# A nanobody against the mRNA interferase MazF

A proline in a surface loop of MazF offers a binder a rigid, nonpolar ring to lean on. Around it lie further loops and short strands bearing polar and charged groups. The binder studied here is a 117-residue nanobody, with residues numbered sequentially along each chain and not by an antibody scheme. All structures and binding outcomes here are computational predictions, not measurements.

MazF sequence: MPTFEKGAVVRVPFPYTDRNTRQHRPALVVSNGGVGEDGALVWVVMITSAENRPWQGDIPFNDSFQDAGLPAPSVVRPCKIAAIEARHAERIGDVSPAMLREVESVIRRLLNL

Starting nanobody: EVQLVESGGGLVQTGGSLRLSCTASGSISGFEAMGWYRQVPGTQYELVAGITFLGGTNYEDSVKGRFTISRDNAKNTLYLQMNSLKPEDTGMYYCAGYNPRTLFDSWGQGTQVTVSS

Predicted complex (target, then binder):
């Protein structure tokens, strides 16, 4: 029964509802522990390559991408949020507390909290 | 869809060497980066070494100076040369490709490395 704390970097199936997909994407856990019935879900925001067209609100890893378990420069994209089954996620790293706070700030603004 | 197959693992004594290979079913030139991850029993996955399209490399601190990542685009193969192996290096080693369009597009099935004292 895998659980993840917010700030974990995970690889997840993509599309996240396709049980036959072999494609995975990195994502950042933003829920604290499991959510939903029996804690079976986690909430994640997308991580994507820094080489892709930037979106407003993207938060770059800059030089810290290696520490997060990512092999290339990347950004967190807080507006692309999803709920996924925790059992399909595999932890590959963590973001710094400072970066997590920055991501949370963007999410709070998007939710008008 | 590019498939990745790891090979070259095995049982080796402390201080020994192994060379892991990751052979792709297609071109690896489309990956922005590739990497080797390991999972030691009872632990999370750990990025051991990465190499970008332009040839920049990065290594986890505990393997610096002992491990060397390289790739051969003509052979569609990624390598990990592991020297001065320690029991702590024991684990399942996975090759991964980082494709900007799909990100972790491929992940191999793994190859076991066991280092005995």
């Amino acid at each position: 029964m895998p659980t993840f704390e917010k700030g974990a970097v995970v690889r997840v199936p993509f599309p996240y509802t396709d049980r036959n997909t072999r494609q995975h994407r990195p994502a950042l856990v933003v829920s604290n522990g499991g959510v939903g019935e029996d804690g079976a879900l986690v909430w994640v925001v997308m991580i994507t390559s820094a080489e892709n067209r930037p979106w407003q609100g993207d938060i770059p890893f800059n030089d810290s991408f290696q520490d997060a378990g990512l092999p290339a420069p990347s950004v967190v994209r807080p507006c692309k949020i999803a709920a996924i089954e925790a059992r399909h996620a595999e932890r590959i790293g963590d973001v710094s507390p400072a970066m997590l706070r920055e991501v949370e700030s963007v999410i709070r603004r998007l939710l008008n909290l | 869809e590019v498939q990745l197959v790891e090979s070259g693992g095995g049982l080796v004594q402390t201080g020994g060497s192994l060379r892991l290979s990751c052979t792709a079913s297609g071109s690896i030139s489309g990956f922005e980066a590739m990497g080797w991850y390991r999972q030691v029993p009872g632990t999370q996955y750990e990025l051991v070494a990465g190499i970008t399209f332009l040839g920049g490399t990065n290594y986890e601190d505990s393997v610096k100076g002992r491990f060397t990542i390289s790739r051969d685009n003509a052979k569609n193969t990624l390598y990990l040369q592991m020297n001065s192996l320690k029991p702590e290096d024991t684990g399942m080693y996975y090759c991964a490709g980082y494709n900007p369009r799909t990100l972790f597009d491929s992940w191999g099935q793994g190859t076991q490395v066991t280092v005995s004292s």

In the starting model, the nanobody's A33 and Y98 rest on that proline, MazF P71. CDR3 runs along MazF Q23 to P26 and reaches T48, S49 and N52, while CDR2 meets MazF Q66. The framework also takes part, touching MazF R11, G69, L70 and E90 to I92. Each candidate is made from the best design so far, called the template, and compared with it. Mutations always refer to the nanobody.

## Around MazF P71 and Q66

T52N changes a CDR2 threonine that only grazes MazF P71. When binding is modelled, the result is a large loss relative to the template, which is kept. The variant cannot be placed on MazF with confidence. So faint a contact does not explain this, although the branched threonine may help to shape CDR2.

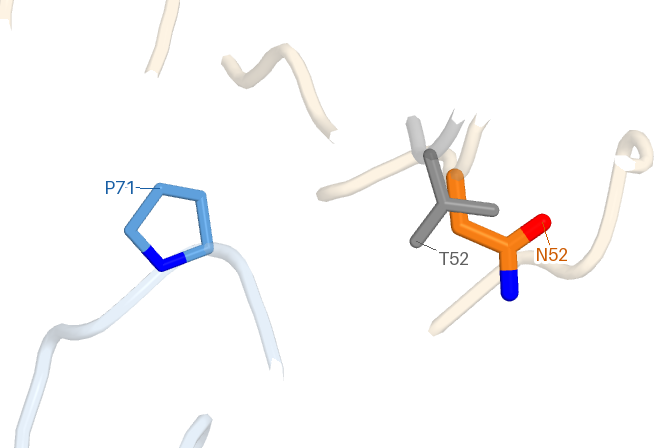
T52N beside MazF P71, with the old side chain gray, the new one orange and target residues blue, as in all the close-ups. Only one of the repeated predictions is pictured each time, with dashes for its possible hydrogen bonds; some don't hold up in repeat predictions, and the text doesn't count them.

The next candidate combines N58S and Y98F. In CDR2, N58 lies against MazF Q66. In CDR3, Y98 touches MazF S49, P71 and A72 and hydrogen-bonds to S74 and the S49 backbone. The predicted outcome is a gain in binding, and this becomes the template.

S58 adds a hydrogen bond to MazF Q66, while F98 keeps only the P71 contact. The binder's L47 now reaches Q66, its D105 forms a salt bridge with MazF R11, and its F104 trades MazF P26 and I92 for Q23. A short hydroxyl side chain may suit the glutamine, and a plain ring the proline, but their contributions cannot be separated.

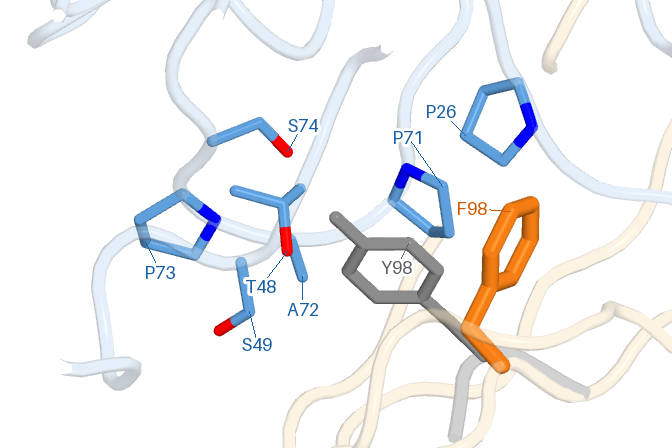
Y98F with MazF S49, P71, A72 and S74.

Y59F removes the hydroxyl from a CDR2 tyrosine that now just brushes MazF Q66. So mutated, the binder is expected to bind about as strongly, and the template stands. F59 is equally marginal at the interface, suggesting that the hydroxyl contributes little.

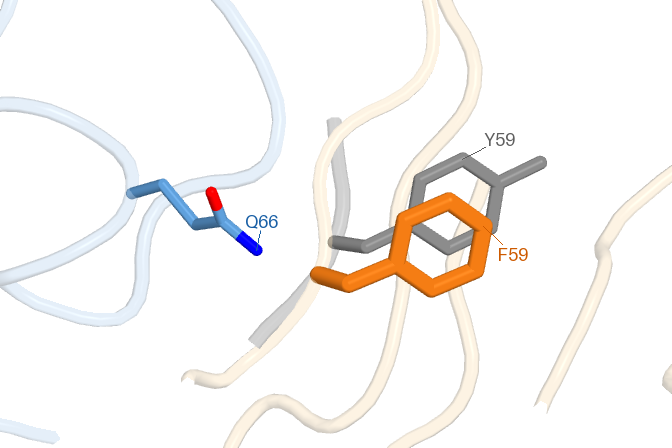
Y59F near MazF Q66.

## CDR3 and its neighbours

T102K replaces a threonine engaged in a backbone hydrogen bond with MazF R25. This mutation weakens predicted affinity and is dropped. K102 bonds to MazF Q23 instead, F104 shifts from Q23 to P26, and D105 loses both its salt bridge to MazF R11 and its backbone pairing with H24. A long, positive side chain near an arginine may push this stretch of CDR3 out of alignment.

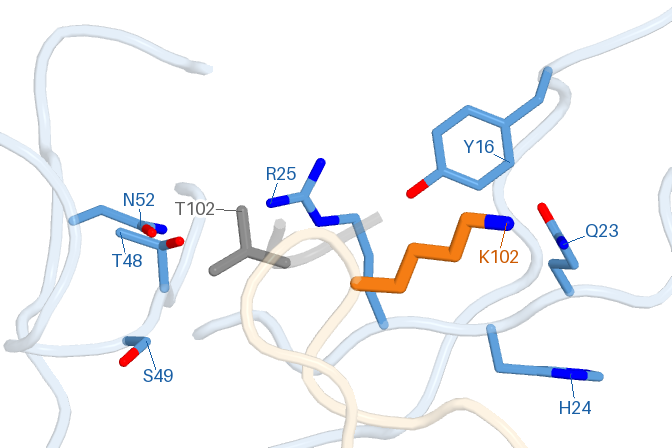
T102K with MazF Q23, H24 and R25.

D105Y alters the aspartate that pairs with MazF R11 and lies against H24, backbone bonded to backbone. Computed binding shows a large loss, so D105 stays. No reliable bound arrangement emerges. Tyrosine removes the charge and adds a bulky ring, and either could be responsible.

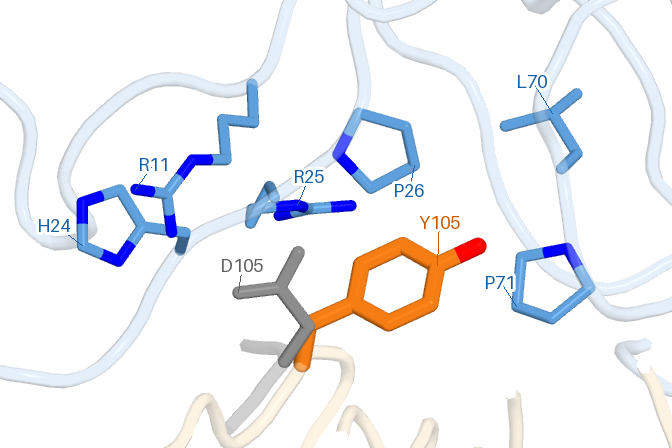
D105Y with MazF R11, H24, R25 and P26.

F98G and P100D come together. F98 rests on MazF P71, whereas P100 only skims S49 and N52. The predicted outcome is a loss of binding, and neither is retained. The complex is too uncertain for contacts to be read. Removing the ring may uncover the target's proline, and exchanging the binder's own proline for an acid may loosen CDR3.

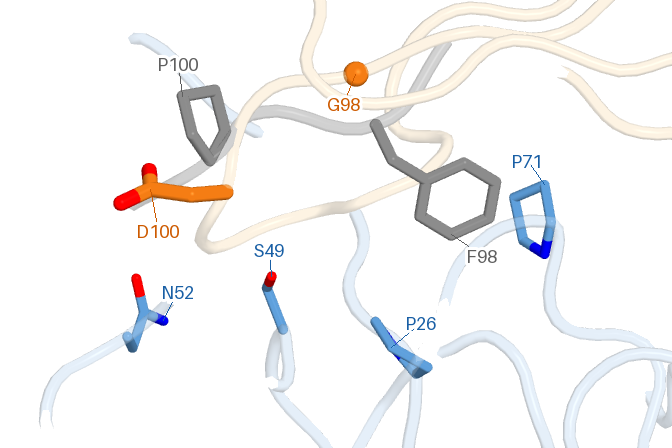
F98G and P100D with MazF P26, S49, N52 and P71.

Another candidate places glutamate at two sites, T52E at the fringe of MazF P71 and D105E opposite R11 and H24. With these mutations the binder is expected to bind far less strongly, and the template is unchanged. No dependable pose is found. D105E preserves the charge, and position 52 has already proved sensitive, so T52E is a plausible but unproven cause.

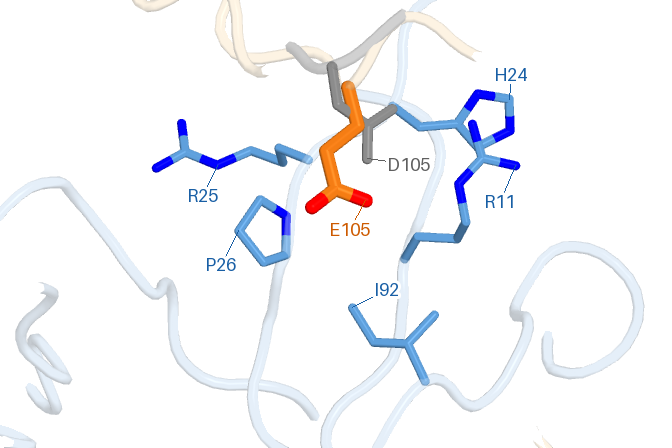
D105E, laid onto the template's pose, with MazF R11, H24 and R25.

T102L with F104H changes the residues that meet MazF R25 through the backbone and Q23 through the side chain, respectively. The pair sharply weakens predicted affinity and is set aside. The model gives no trustworthy placement. Leucine is larger than threonine and histidine more polar than phenylalanine, so either might disturb the fit.

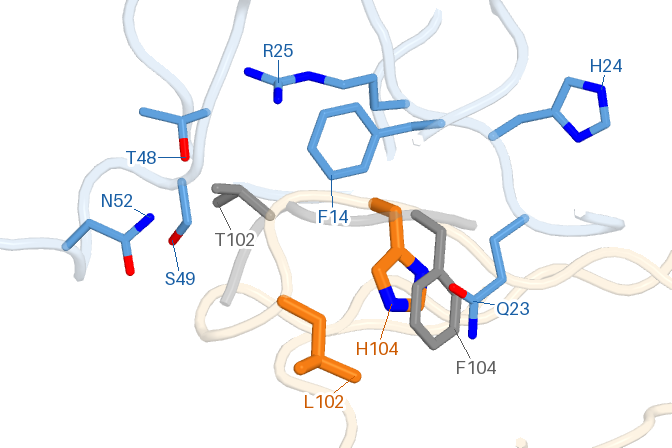
T102L and F104H with MazF F14, Q23, H24 and R25.

T102S with F104K revisits the same contacts to MazF R25 and Q23. In modelled binding, the result is a large loss, and T102 and F104 remain. The pose is again unresolved. Serine is the milder change, which casts suspicion on putting lysine near MazF R25, though loss of the threonine methyl could also matter.

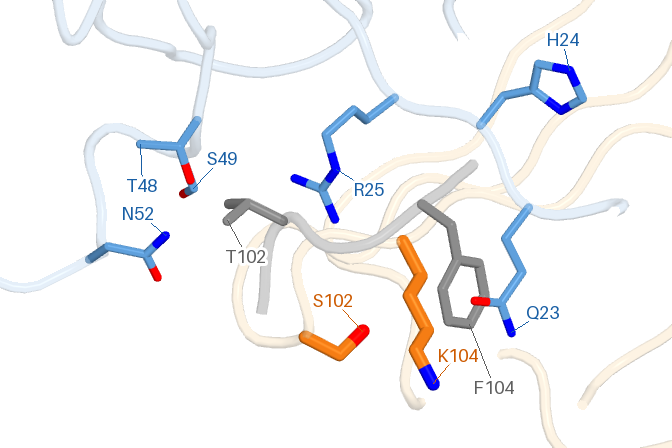
T102S and F104K with MazF Q23, H24 and R25.

## The flanks at MazF Q66, R11 and E51

S58R replaces the serine that touches and hydrogen-bonds to MazF Q66. The computed outcome is a large loss of binding, so serine is kept. No convincing complex forms in the model. Both asparagine and serine fit here, which suggests that arginine is too long.

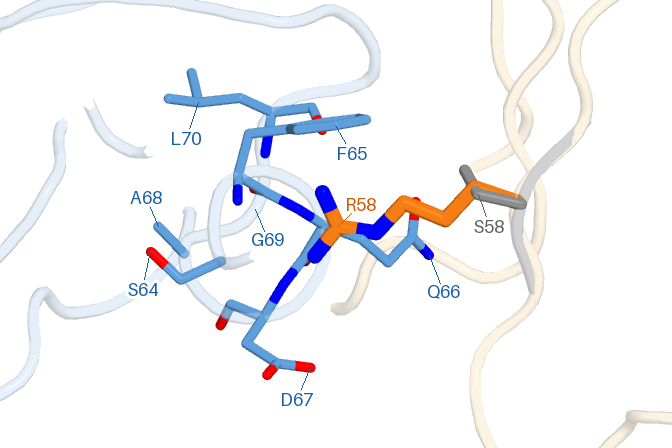
S58R, laid onto the template's pose, with MazF F65, Q66 and D67.

P100T and D105A alter the light contact with MazF S49 and N52 and the salt bridge with R11. This binder is predicted to bind about as strongly as the template, which it does not displace. T100 stays peripheral. A105 gives up the salt bridge but still lies against MazF H24 and pairs with its backbone. Unless P100T compensates, the charge is dispensable, and bulk better explains the predicted loss with tyrosine.

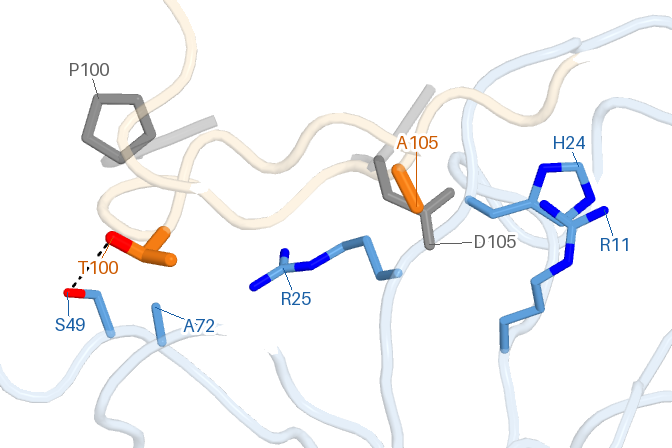
P100T and D105A with MazF R11, H24 and S49.

E32S shortens a CDR1 glutamate that hydrogen-bonds to MazF S49, touches A72 and sits against the like-charged E51. The mutation greatly improves predicted affinity and enters the template. S32 scarcely reaches MazF A72, but the binder's P100 gains a backbone hydrogen bond with S49, and L103 settles against I47 and S49. Relief of charge repulsion, perhaps with more room for CDR3, probably outweighs the lost hydrogen bond.

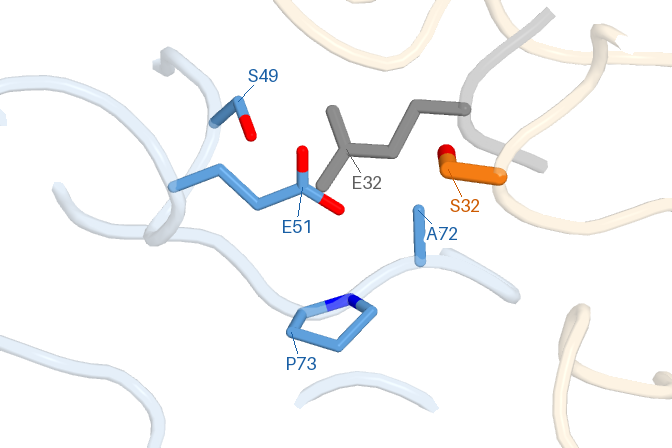
E32S with MazF S49, E51 and A72.

## CDR3 at MazF T48 to N52

N99H and R101L are tested together. N99 has no lasting contact with the target, and R101 makes a backbone hydrogen bond with MazF N52. Modelled binding shows a gain over the template, and both are carried forward.

H99 likewise stays clear of MazF. L101 keeps the N52 bond, lies against that residue, and adds backbone hydrogen bonds with MazF T48 and S49. The binder's P100 lets go of S49, and its L47 gains a backbone bond with MazF Q66. Leucine may seat the loop more closely, though H99 could act indirectly.

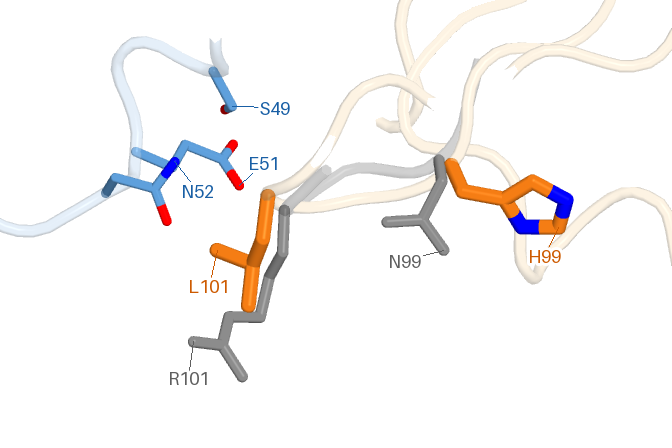
N99H and R101L with MazF S49, E51 and N52.

S32N with L103G changes the serine at the edge of MazF A72 and the leucine nestled against P26, T48 and S49. The predicted outcome is a large loss of binding, and the pair is discarded. The variant has no well-defined pose. Glycine probably leaves a cavity and a floppier loop, but a share for N32 cannot be excluded.

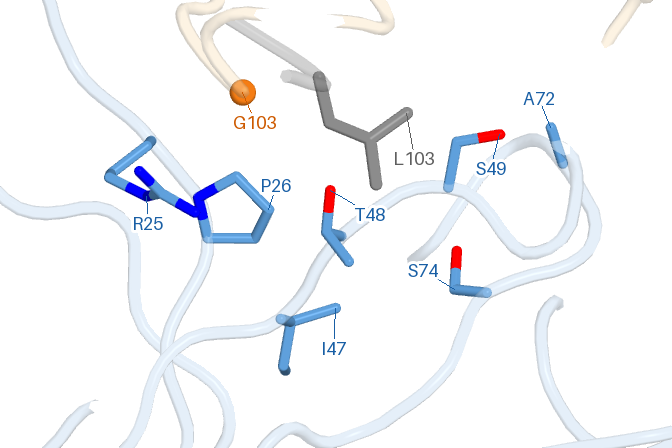
L103G with MazF P26, T48 and S49.

L103I swaps the same leucine, against MazF P26, T48 and S49, for its isomer. So mutated, the binder is expected to bind far less strongly, and leucine stays. I103 touches the same residues, yet L101 loses its backbone bonds with MazF T48 and S49, and L47 its bond with Q66. Branching next to the main chain appears to unseat the loop, so shape seems to matter as well as hydrophobicity.

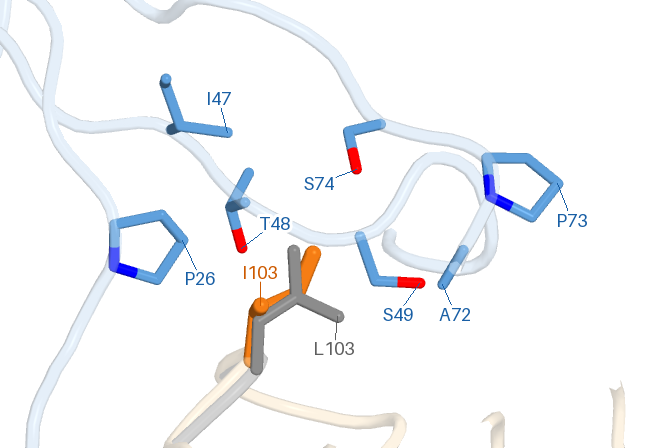
L103I with MazF P26, I47, T48 and S49.

L101R with D105E restores arginine where leucine engages MazF T48, S49 and N52, and lengthens the acid facing R11 and H24. The pair weakens predicted affinity and is not adopted. R101 keeps the backbone bonds with T48 and N52 but loses the S49 pairing and the packing against N52. The L47 bond with MazF Q66 also goes. E105 preserves the aspartate's contacts and adds MazF R25 and P26. This points toward position 101 as the cause, without isolating it.

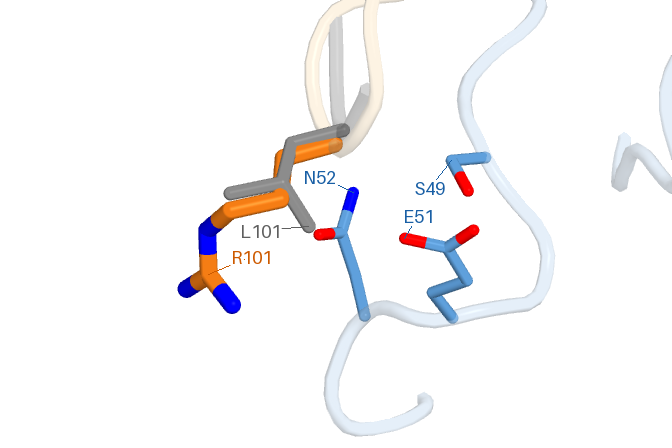
L101R with MazF S49, E51 and N52.

## The interface as a whole

The best design carries E32S, N58S, Y98F, N99H and R101L. It is predicted to bind far better than the starting nanobody, with a confidently modelled interface.

Final nanobody: EVQLVESGGGLVQTGGSLRLSCTASGSISGFSAMGWYRQVPGTQYELVAGITFLGGTSYEDSVKGRFTISRDNAKNTLYLQMNSLKPEDTGMYYCAGFHPLTLFDSWGQGTQVTVSS

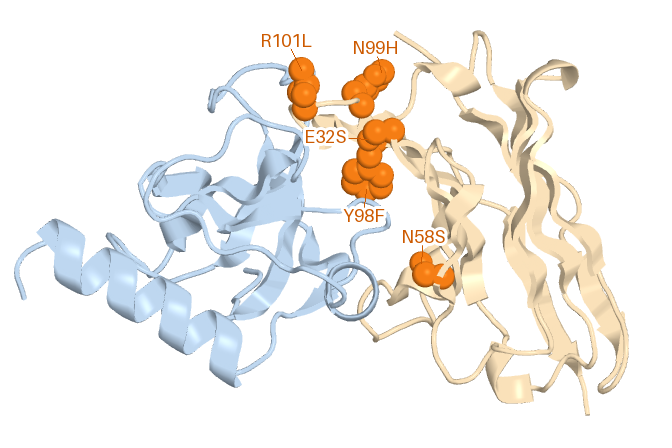
The whole final complex, with MazF pale blue, the nanobody pale orange and side chains that differ from the start as orange spheres.

The predictions favor a CDR3 whose backbone bonds along MazF H24, R25, T48, S49 and N52. Leucine at binder position 103 supports this arrangement most clearly, with leucine at 101, threonine at 102 and phenylalanine at 104 also appearing to suit it. Position 105 accepts aspartate and apparently alanine, so its backbone pairing seems more important than its salt bridge.

Around that loop, the models favor a small, neutral residue at 32 beside MazF E51, phenylalanine at 98 on P71, a short polar residue at 58 against Q66, and threonine at 52. The binder's A33 and its framework residues Y37, Q44, Y45, L47 and W107 complete the interface but are untested. The features to avoid are an acid at 32, asparagine at 52, arginine at 58, lysine at 102, isoleucine at 103 and tyrosine at 105.